The target is a chagasin domain-containing protein (proteinase inhibitor I42) from unclassified Theionarchaea.

Target sequence: MSKINVKTKKEFTISLDASPTTGYTWEARFDETMLQLKEKMFEPHSSAIGGGGIETFTFIPAREGETDIIMHYKRPWEEKVVEEKKFQIFITE

Starting nanobody, numbered sequentially: QVQLQESGGGLVQAGGSLRLSCAVSGITPGSYIVYWYRQAPGKQRELVAIIYQSGSTYYADSAKGRFTISRDNTKNTVYLQMDNLKPEDTAVYYCNAEHGTTHYWGQGTQVTVSS

Folding the sequences together gives this model.
Amino acid sequence: MSKINVKTKKEFTISLDASPTTGYTWEARFDETMLQLKEKMFEPHSSAIGGGGIETFTFIPAREGETDIIMHYKRPWEEKVVEEKKFQIFITE
Amino acid sequence: QVQLQESGGGLVQAGGSLRLSCAVSGITPGSYIVYWYRQAPGKQRELVAIIYQSGSTYYADSAKGRFTISRDNTKNTVYLQMDNLKPEDTAVYYCNAEHGTTHYWGQGTQVTVSS
């Protein structure tokens, strides 16, 4: 279980392995009153054949407190989640 | 209410070109990711291209060098320019917008490439 300590209004990132050519992508589940998802990016591995790389999510904390981010790896047109990762976020001023 | 509407599909001869459009309403321009997927009869849906909020792009191998995804924020529309089309590009093409925690889908547009 990953723990992240951050300050309000200061960006932080979560980076996860992904292969979008298979139709799978990470989806973030979080409390939108506590966190803003600013953007999601993909960087291919420099020698990746078959499209592997890193998906990076940039968040901005909105208020102090404790909240979770749950990451689901799935195809957007399917219900099945094939991988899950959980992050505890501790936000101070 | 978020709505996505694809257009620009049709019948084209091999070697030809089409431009698909995904018109988006209900989401702030530039604040969402657009994916183009396609699905041919009897096949799994597959990724074609992505444009991220930053404007950076990613292409499936089948699309590289032939297809270009772009965004016009003044029209809140994402395009897929498809050049040098081949019969194996025949499929229904779907746009998908990712905003926050939600994915939104268009209805799809048929592309048919004759030999």

All structures and binding effects here were predicted by computer, not measured.

The first mutant combined Y52H, Y58R, T101A and H103F. The binder's Tyr52 lay against target Lys40, Met41 and Phe42, Tyr58 against Pro20, Thr21, Phe42 and Pro44, and Thr101 against Phe30, while His103 hydrogen-bonded to Glu27. With these swaps, the predicted grip was far looser than the starting design's. His52 gained a backbone hydrogen bond, but both tyrosine replacements covered less surface and Phe103 lost the Glu27 bond, all plausible costs.

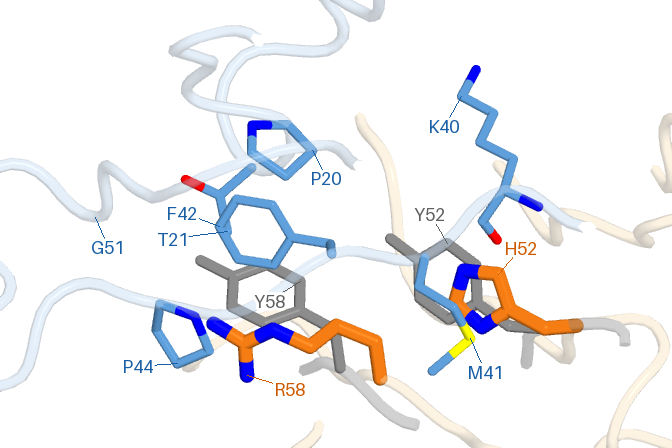
Y58R and Y52H near target Pro20, Thr21 and Lys40 to Phe42, with old side chains gray, new ones orange and target residues blue. These views use one predicted model apiece and draw its polar contacts as dashes; the description keeps to bonds found in a majority of the models.

Next, again on the starting design, came Y35F, S54R and G100Y. Tyr35 hydrogen-bonded to target Lys40, Ser54 grazed Glu39, and Gly100 grazed Glu32 and Leu37. The prediction was that these swaps weakened binding. Tyr100 met target Leu37, and Arg54 formed a salt bridge with Glu39, though near positive Lys38. Phe35, lacking a hydroxyl, lost the Lys40 bond, which may have outweighed the gains.

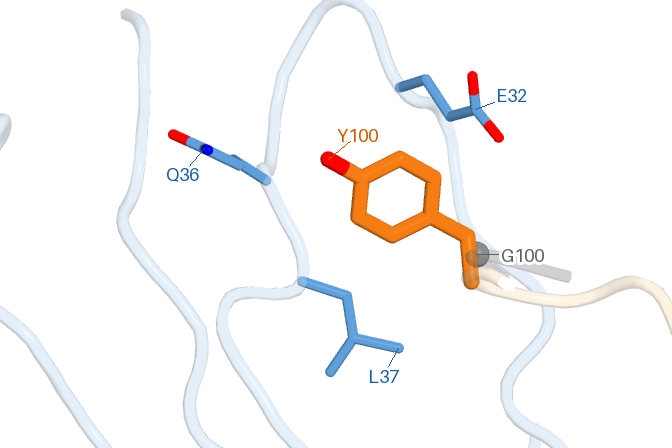
G100Y beside target Glu32, Gln36 and Leu37.

Another mutant carried I33V, S54R and S56N. Ile33 touched target Lys40, Ser54 skimmed Glu39, and Ser56 had no lasting contact. This variant was predicted to bind more strongly and became the best design so far. Val33 still touched Lys40, Asn56 brushed Met41 and Phe42, and Arg54 lay against Met41 while bridging to Glu39. That charge pairing may have helped, though no swap was tested alone.

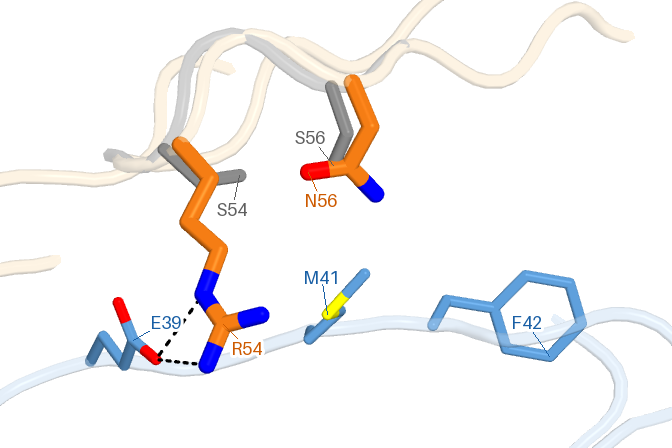
S54R and S56N near target Glu39, Met41 and Phe42.

Q53E, N56S and Y58F were tried on this new base. Gln53 touched target Glu39 and bonded to the Lys40 backbone, Asn56 brushed Met41 and Phe42, and Tyr58 covered Pro20, Thr21 and Phe42. Predicted affinity fell. Glu53 and Phe58 kept the old contacts, but Ser56 grazed only Phe42 and several neighboring contacts slipped. Placing a negative charge beside target Glu39 may also have hurt.

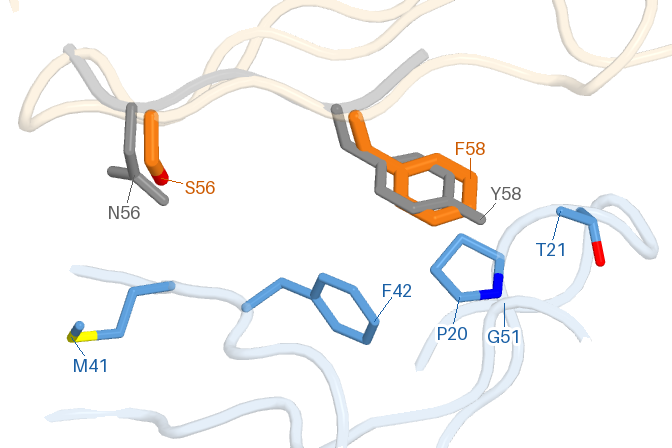
Y58F and N56S near target Pro20, Thr21, Met41 and Phe42.

Then came Y52L, R54K, T101W and H103T. These altered Tyr52 on the target's Lys40 to Phe42 stretch, Arg54 on Glu39 and Met41, Thr101 on Phe30 and Glu32, and His103 on Glu27 and Pro76. The modelled grip was far looser than that of the best design so far. No reliable bound structure emerged, so losing two rings and adding a bulky tryptophan were only suspects.

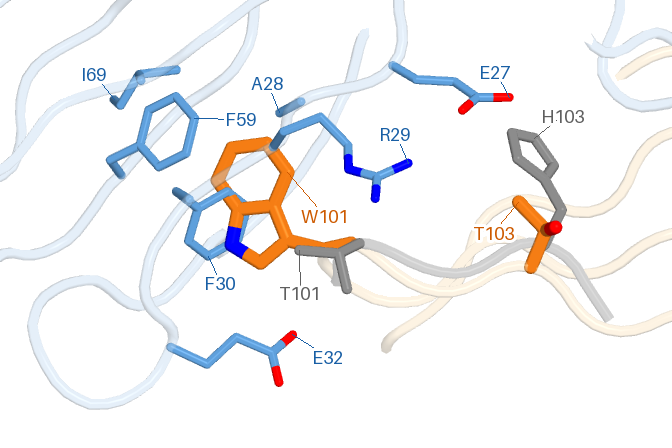
T101W and H103T, overlaid on the earlier design's pose, near target Glu27 to Phe30 and Glu32.

The next mutant joined Q53E, R54G, Y58F and T101V. Gln53 and Arg54 flanked target Glu39, Tyr58 covered Pro20, Thr21 and Phe42, and Thr101 made a backbone hydrogen bond with Glu32. The calculations suggested much weaker binding. Phe58 held its contacts, but Val101 lost Glu32 and Gly54 gave up the salt bridge. Replacing a positive charge with a nearby negative one probably suited Glu39 poorly.

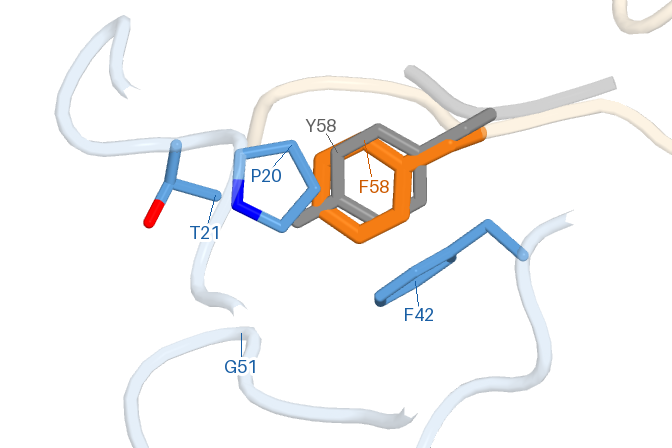
Y58F beside target Pro20, Thr21, Phe42 and Gly51.

V33Y, Y52V, R54Y and N56S all faced one target strand, where the binder's Val33 touched Lys40, Tyr52 spanned Lys40 to Phe42, Arg54 paired with Glu39 and Asn56 brushed Met41 and Phe42. This variant was expected to bind far less strongly. It could not be placed with confidence, perhaps because it surrendered both the Tyr52 ring and the Arg54 charge.

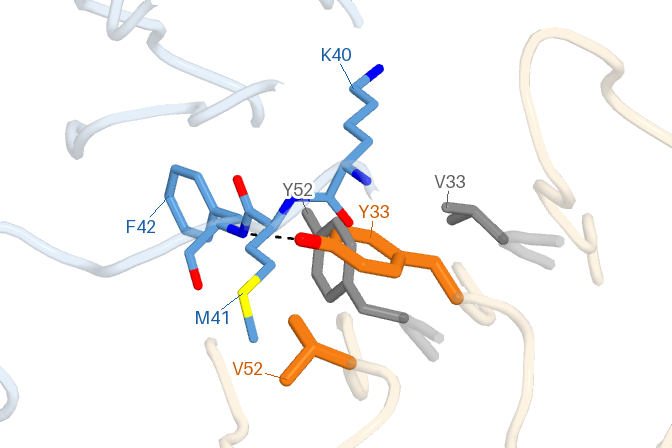
V33Y and Y52V near target Lys40, Met41 and Phe42.

Q53L, Y58K and T101V followed. Gln53 bonded to the target's Lys40 backbone, Tyr58 rested on Pro20, Thr21 and Phe42, and Thr101 touched Phe30 and Glu32. Much of the computed affinity was lost, and the binding mode was uncertain. Leucine has no side-chain hydrogen-bonding group, and lysine may have been a poor match for a largely nonpolar patch.

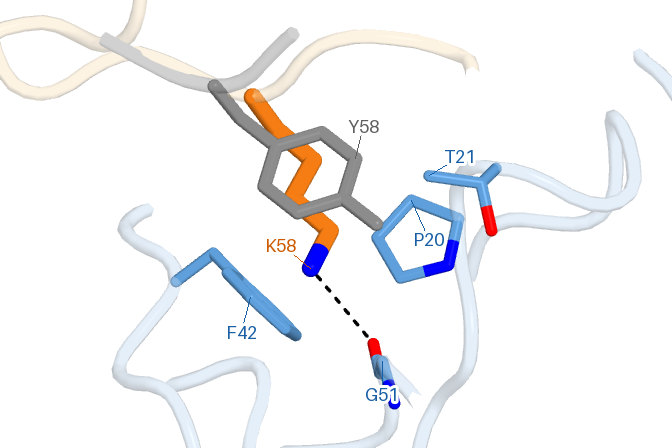
Y58K near target Pro20, Thr21 and Phe42.

Another mutant combined V33Y, Y35F, E98D and T101N. Val33, Tyr35 and Glu98 converged on target Lys40 through packing, a hydrogen bond and a salt bridge respectively, and Thr101 touched Phe30 and Glu32. Once these swaps were made, the predicted hold loosened sharply. The binder shifted: Tyr33 bonded to target Glu55, Asn101 reached Leu37, and Asp98 kept the bridge but sat near negative Glu55. That repulsion and the missing Tyr35 bond were possible causes.

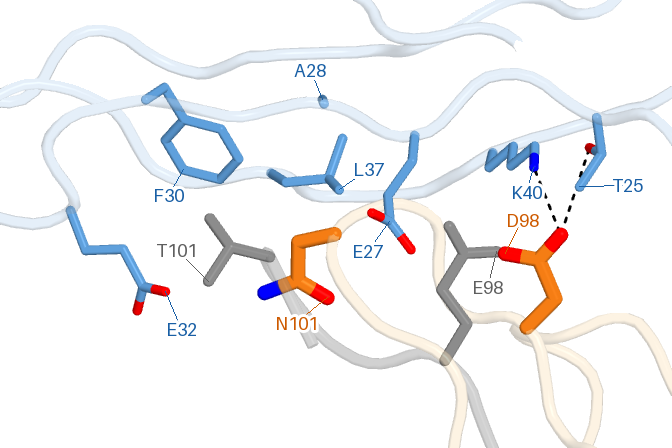
T101N and E98D near target Phe30, Glu32, Leu37 and Lys40.

R54K, Y58N and T101A came next, replacing Arg54 at target Glu39 and Met41, Tyr58 at Pro20, Thr21 and Phe42, and Thr101 at Phe30 and Glu32. Predicted binding was about unchanged, and the swaps were not kept. Lys54 preserved the salt bridge, Asn58 touched only Phe42 and Ala101 only Phe30, while binder Asn56 gained a bond to the Phe42 backbone. Apparently a large ring at 58 was dispensable.

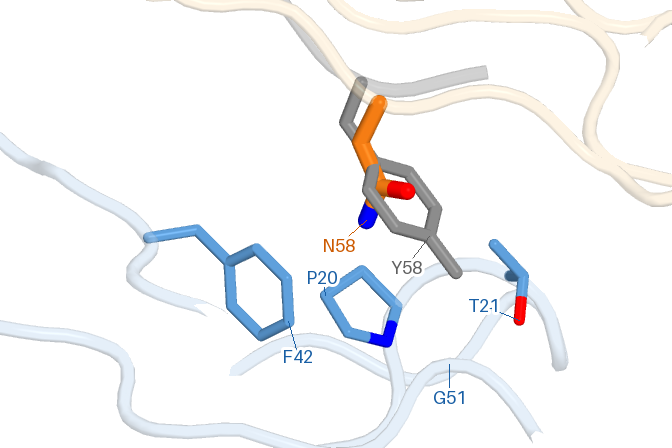
Y58N beside target Pro20, Thr21 and Phe42.

The following mutant carried Y58V, E98Q, H99R and T101A. Tyr58 covered target Pro20, Thr21 and Phe42, Glu98 bridged to Lys40, His99 had no stable contact, and Thr101 touched Phe30 and Glu32. This variant probably bound more strongly, according to the prediction, and became the best design so far.

Val58 touched only Phe42, and Arg99 found no steady partner. Gln98 hydrogen-bonded to both target Lys40 and the Trp26 backbone, Ala101 paired backbone to backbone with Ala28 and touched Arg29, and binder Tyr35 added a bond to Thr25. Unlike glutamate, glutamine can donate hydrogen bonds as well as accept them, which may have helped this third binding loop (CDR3) settle along the target strand.

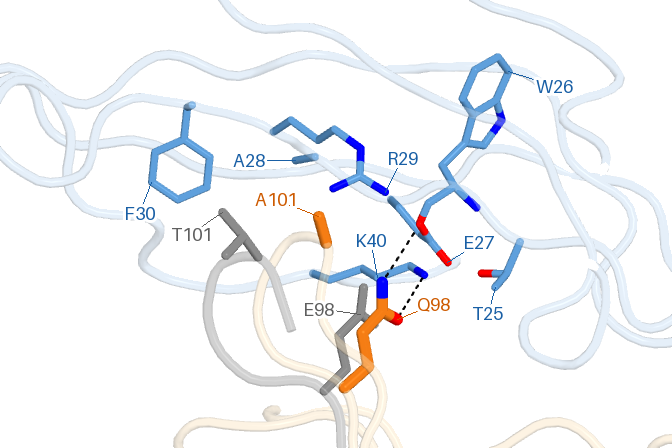
T101A and E98Q near target Thr25 to Phe30 and Lys40.

From there, P29F, V58F and A101V were tried. The binder's Pro29 had no lasting contact, Val58 touched target Phe42, and Ala101 met Ala28 and Arg29. Predicted affinity dropped steeply. Phe29 found no partner, Phe58 regained Pro20 and Thr21, and Val101 kept the Ala28 bond but traded Arg29 for Glu27. These contacts did not explain so large a fall.

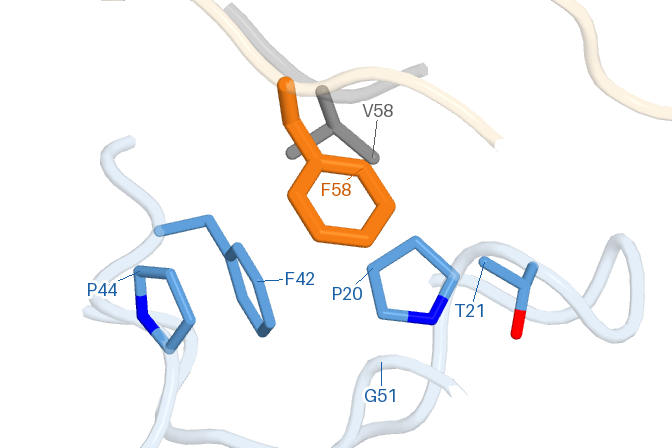
V58F beside target Pro20, Thr21 and Phe42.

Next were I50L, V58T and Q98L. Ile50 grazed target Pro20, Val58 touched Phe42, and Gln98 bonded to Trp26 and Lys40. The modelled grip became far looser. Leu50 made only glancing contacts, and Thr58 moved to Pro20 and Thr21. Leu98 lost both hydrogen bonds, and the loop's backbone bonds to target Ala28 vanished too, suggesting that glutamine had helped anchor it.

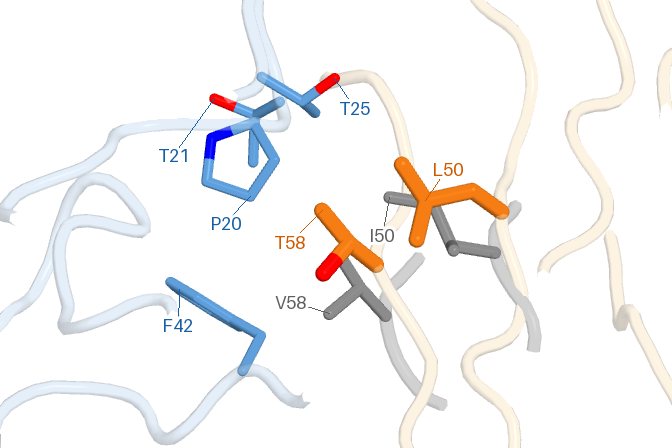
V58T and I50L near target Pro20, Thr21, Thr25 and Phe42.

Y35S, N56P, G100D and A101G changed four hydrogen-bonding residues: Tyr35 bonded to target Thr25 and Lys40, Asn56 to the Phe42 backbone, and Gly100 and Ala101 to the Ala28 backbone. The forecast was much weaker binding. Only Gly101 kept its bond. Ser35 was presumably too short to reach, Pro56 merely rested on Met41, and Asp100 sat near target Glu32, a likely repulsion.

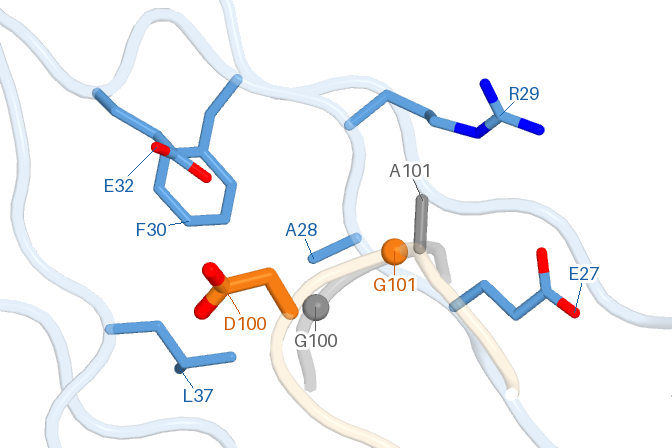
G100D and A101G near target Ala28, Arg29, Phe30 and Glu32.

Then came Y52L, Q53Y and H103V. Tyr52 covered target Lys40 to Phe42, Gln53 bonded to the Lys38 and Lys40 backbone, and His103 bonded to Glu27. This variant was predicted to bind far less strongly. No trustworthy complex was obtained, though losing a broad ring and two polar anchors offered a plausible reason.

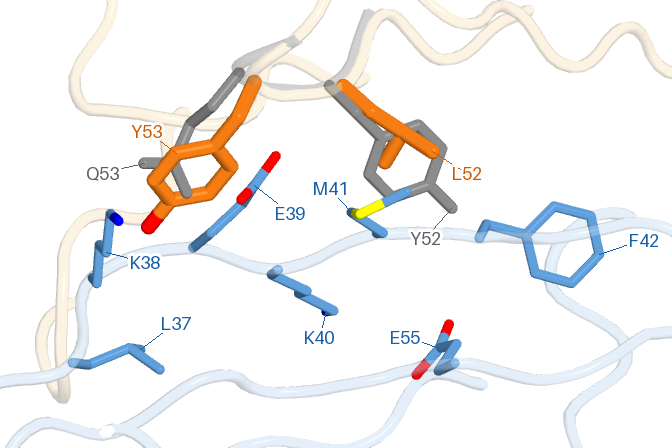
Y52L and Q53Y near target Lys38 to Phe42.

Another mutant joined Y35R, Y52R, Y59L and Q98D. Tyr35, Tyr52 and Gln98 surrounded target Lys40, while Tyr59 skimmed Thr21. Computed affinity fell heavily, and the binder's position was unresolved. Two arginines placed near a lysine may have been repelled.

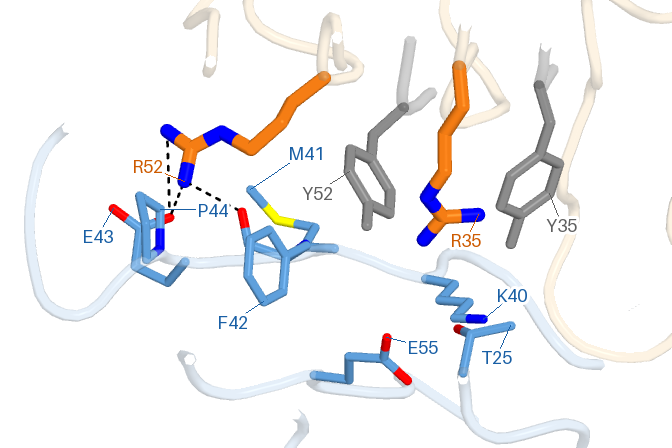
Y52R and Y35R near target Thr25 and Lys40 to Phe42.

Y52M, R54N and H103L replaced Tyr52 on target Lys40 to Phe42, Arg54 on Glu39, and His103 on Glu27 and Pro76. The predicted grip was far looser than that of the best design so far, with no dependable pose. Methionine lacks a flat ring, asparagine a charge and leucine a polar group, and any of these could have mattered.

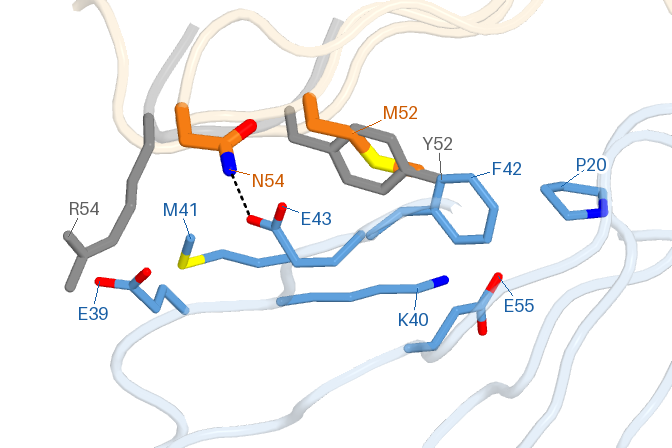
Y52M and R54N near target Glu39 to Phe42.

The overall best design carried I33V, S54R, S56N, Y58V, E98Q, H99R and T101A. It was predicted to bind far better than the starting nanobody, with a confidently modelled interface.

Final sequence: QVQLQESGGGLVQAGGSLRLSCAVSGITPGSYVVYWYRQAPGKQRELVAIIYQRGNTVYADSAKGRFTISRDNTKNTVYLQMDNLKPEDTAVYYCNAQRGATHYWGQGTQVTVSS

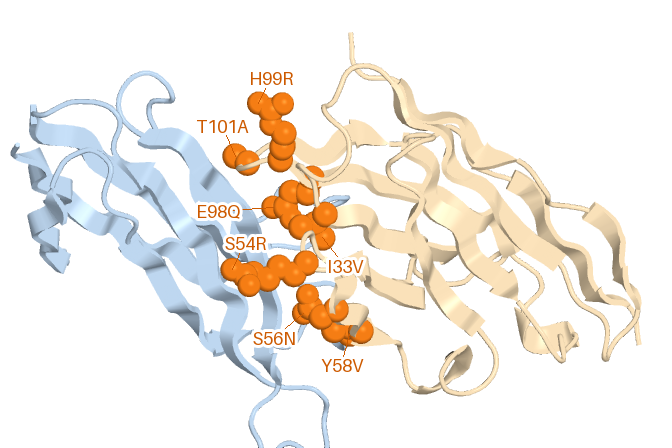
The final complex, with the target pale blue, the binder pale orange and side chains that differ from the start as orange spheres.

The predictions favored a binder that engaged two target stretches, Lys38 to Phe42 and Thr25 to Arg29, though the swaps always came in groups, so each preference is an inference. Along the first, they favored an aromatic Tyr52, a positive residue at binder position 54 facing Glu39, and Gln53 and Asn56 bonding to the target backbone. Tyr35 and Gln98 linked the stretches through hydrogen bonds. Along the second, small Gly100 and Ala101 paired with target Ala28, and His103 bonded to Glu27. Valine sufficed at binder positions 33 and 58, while the untested framework residues Tyr37, Arg45 and Trp105 packed against target Trp77.

The predictions argued against replacing binder Tyr35, Tyr52 or His103 (the last changed only alongside Tyr52), putting a greasy residue at 98 or a bulkier one at 101, and placing negative charges beside target Glu32 or Glu39.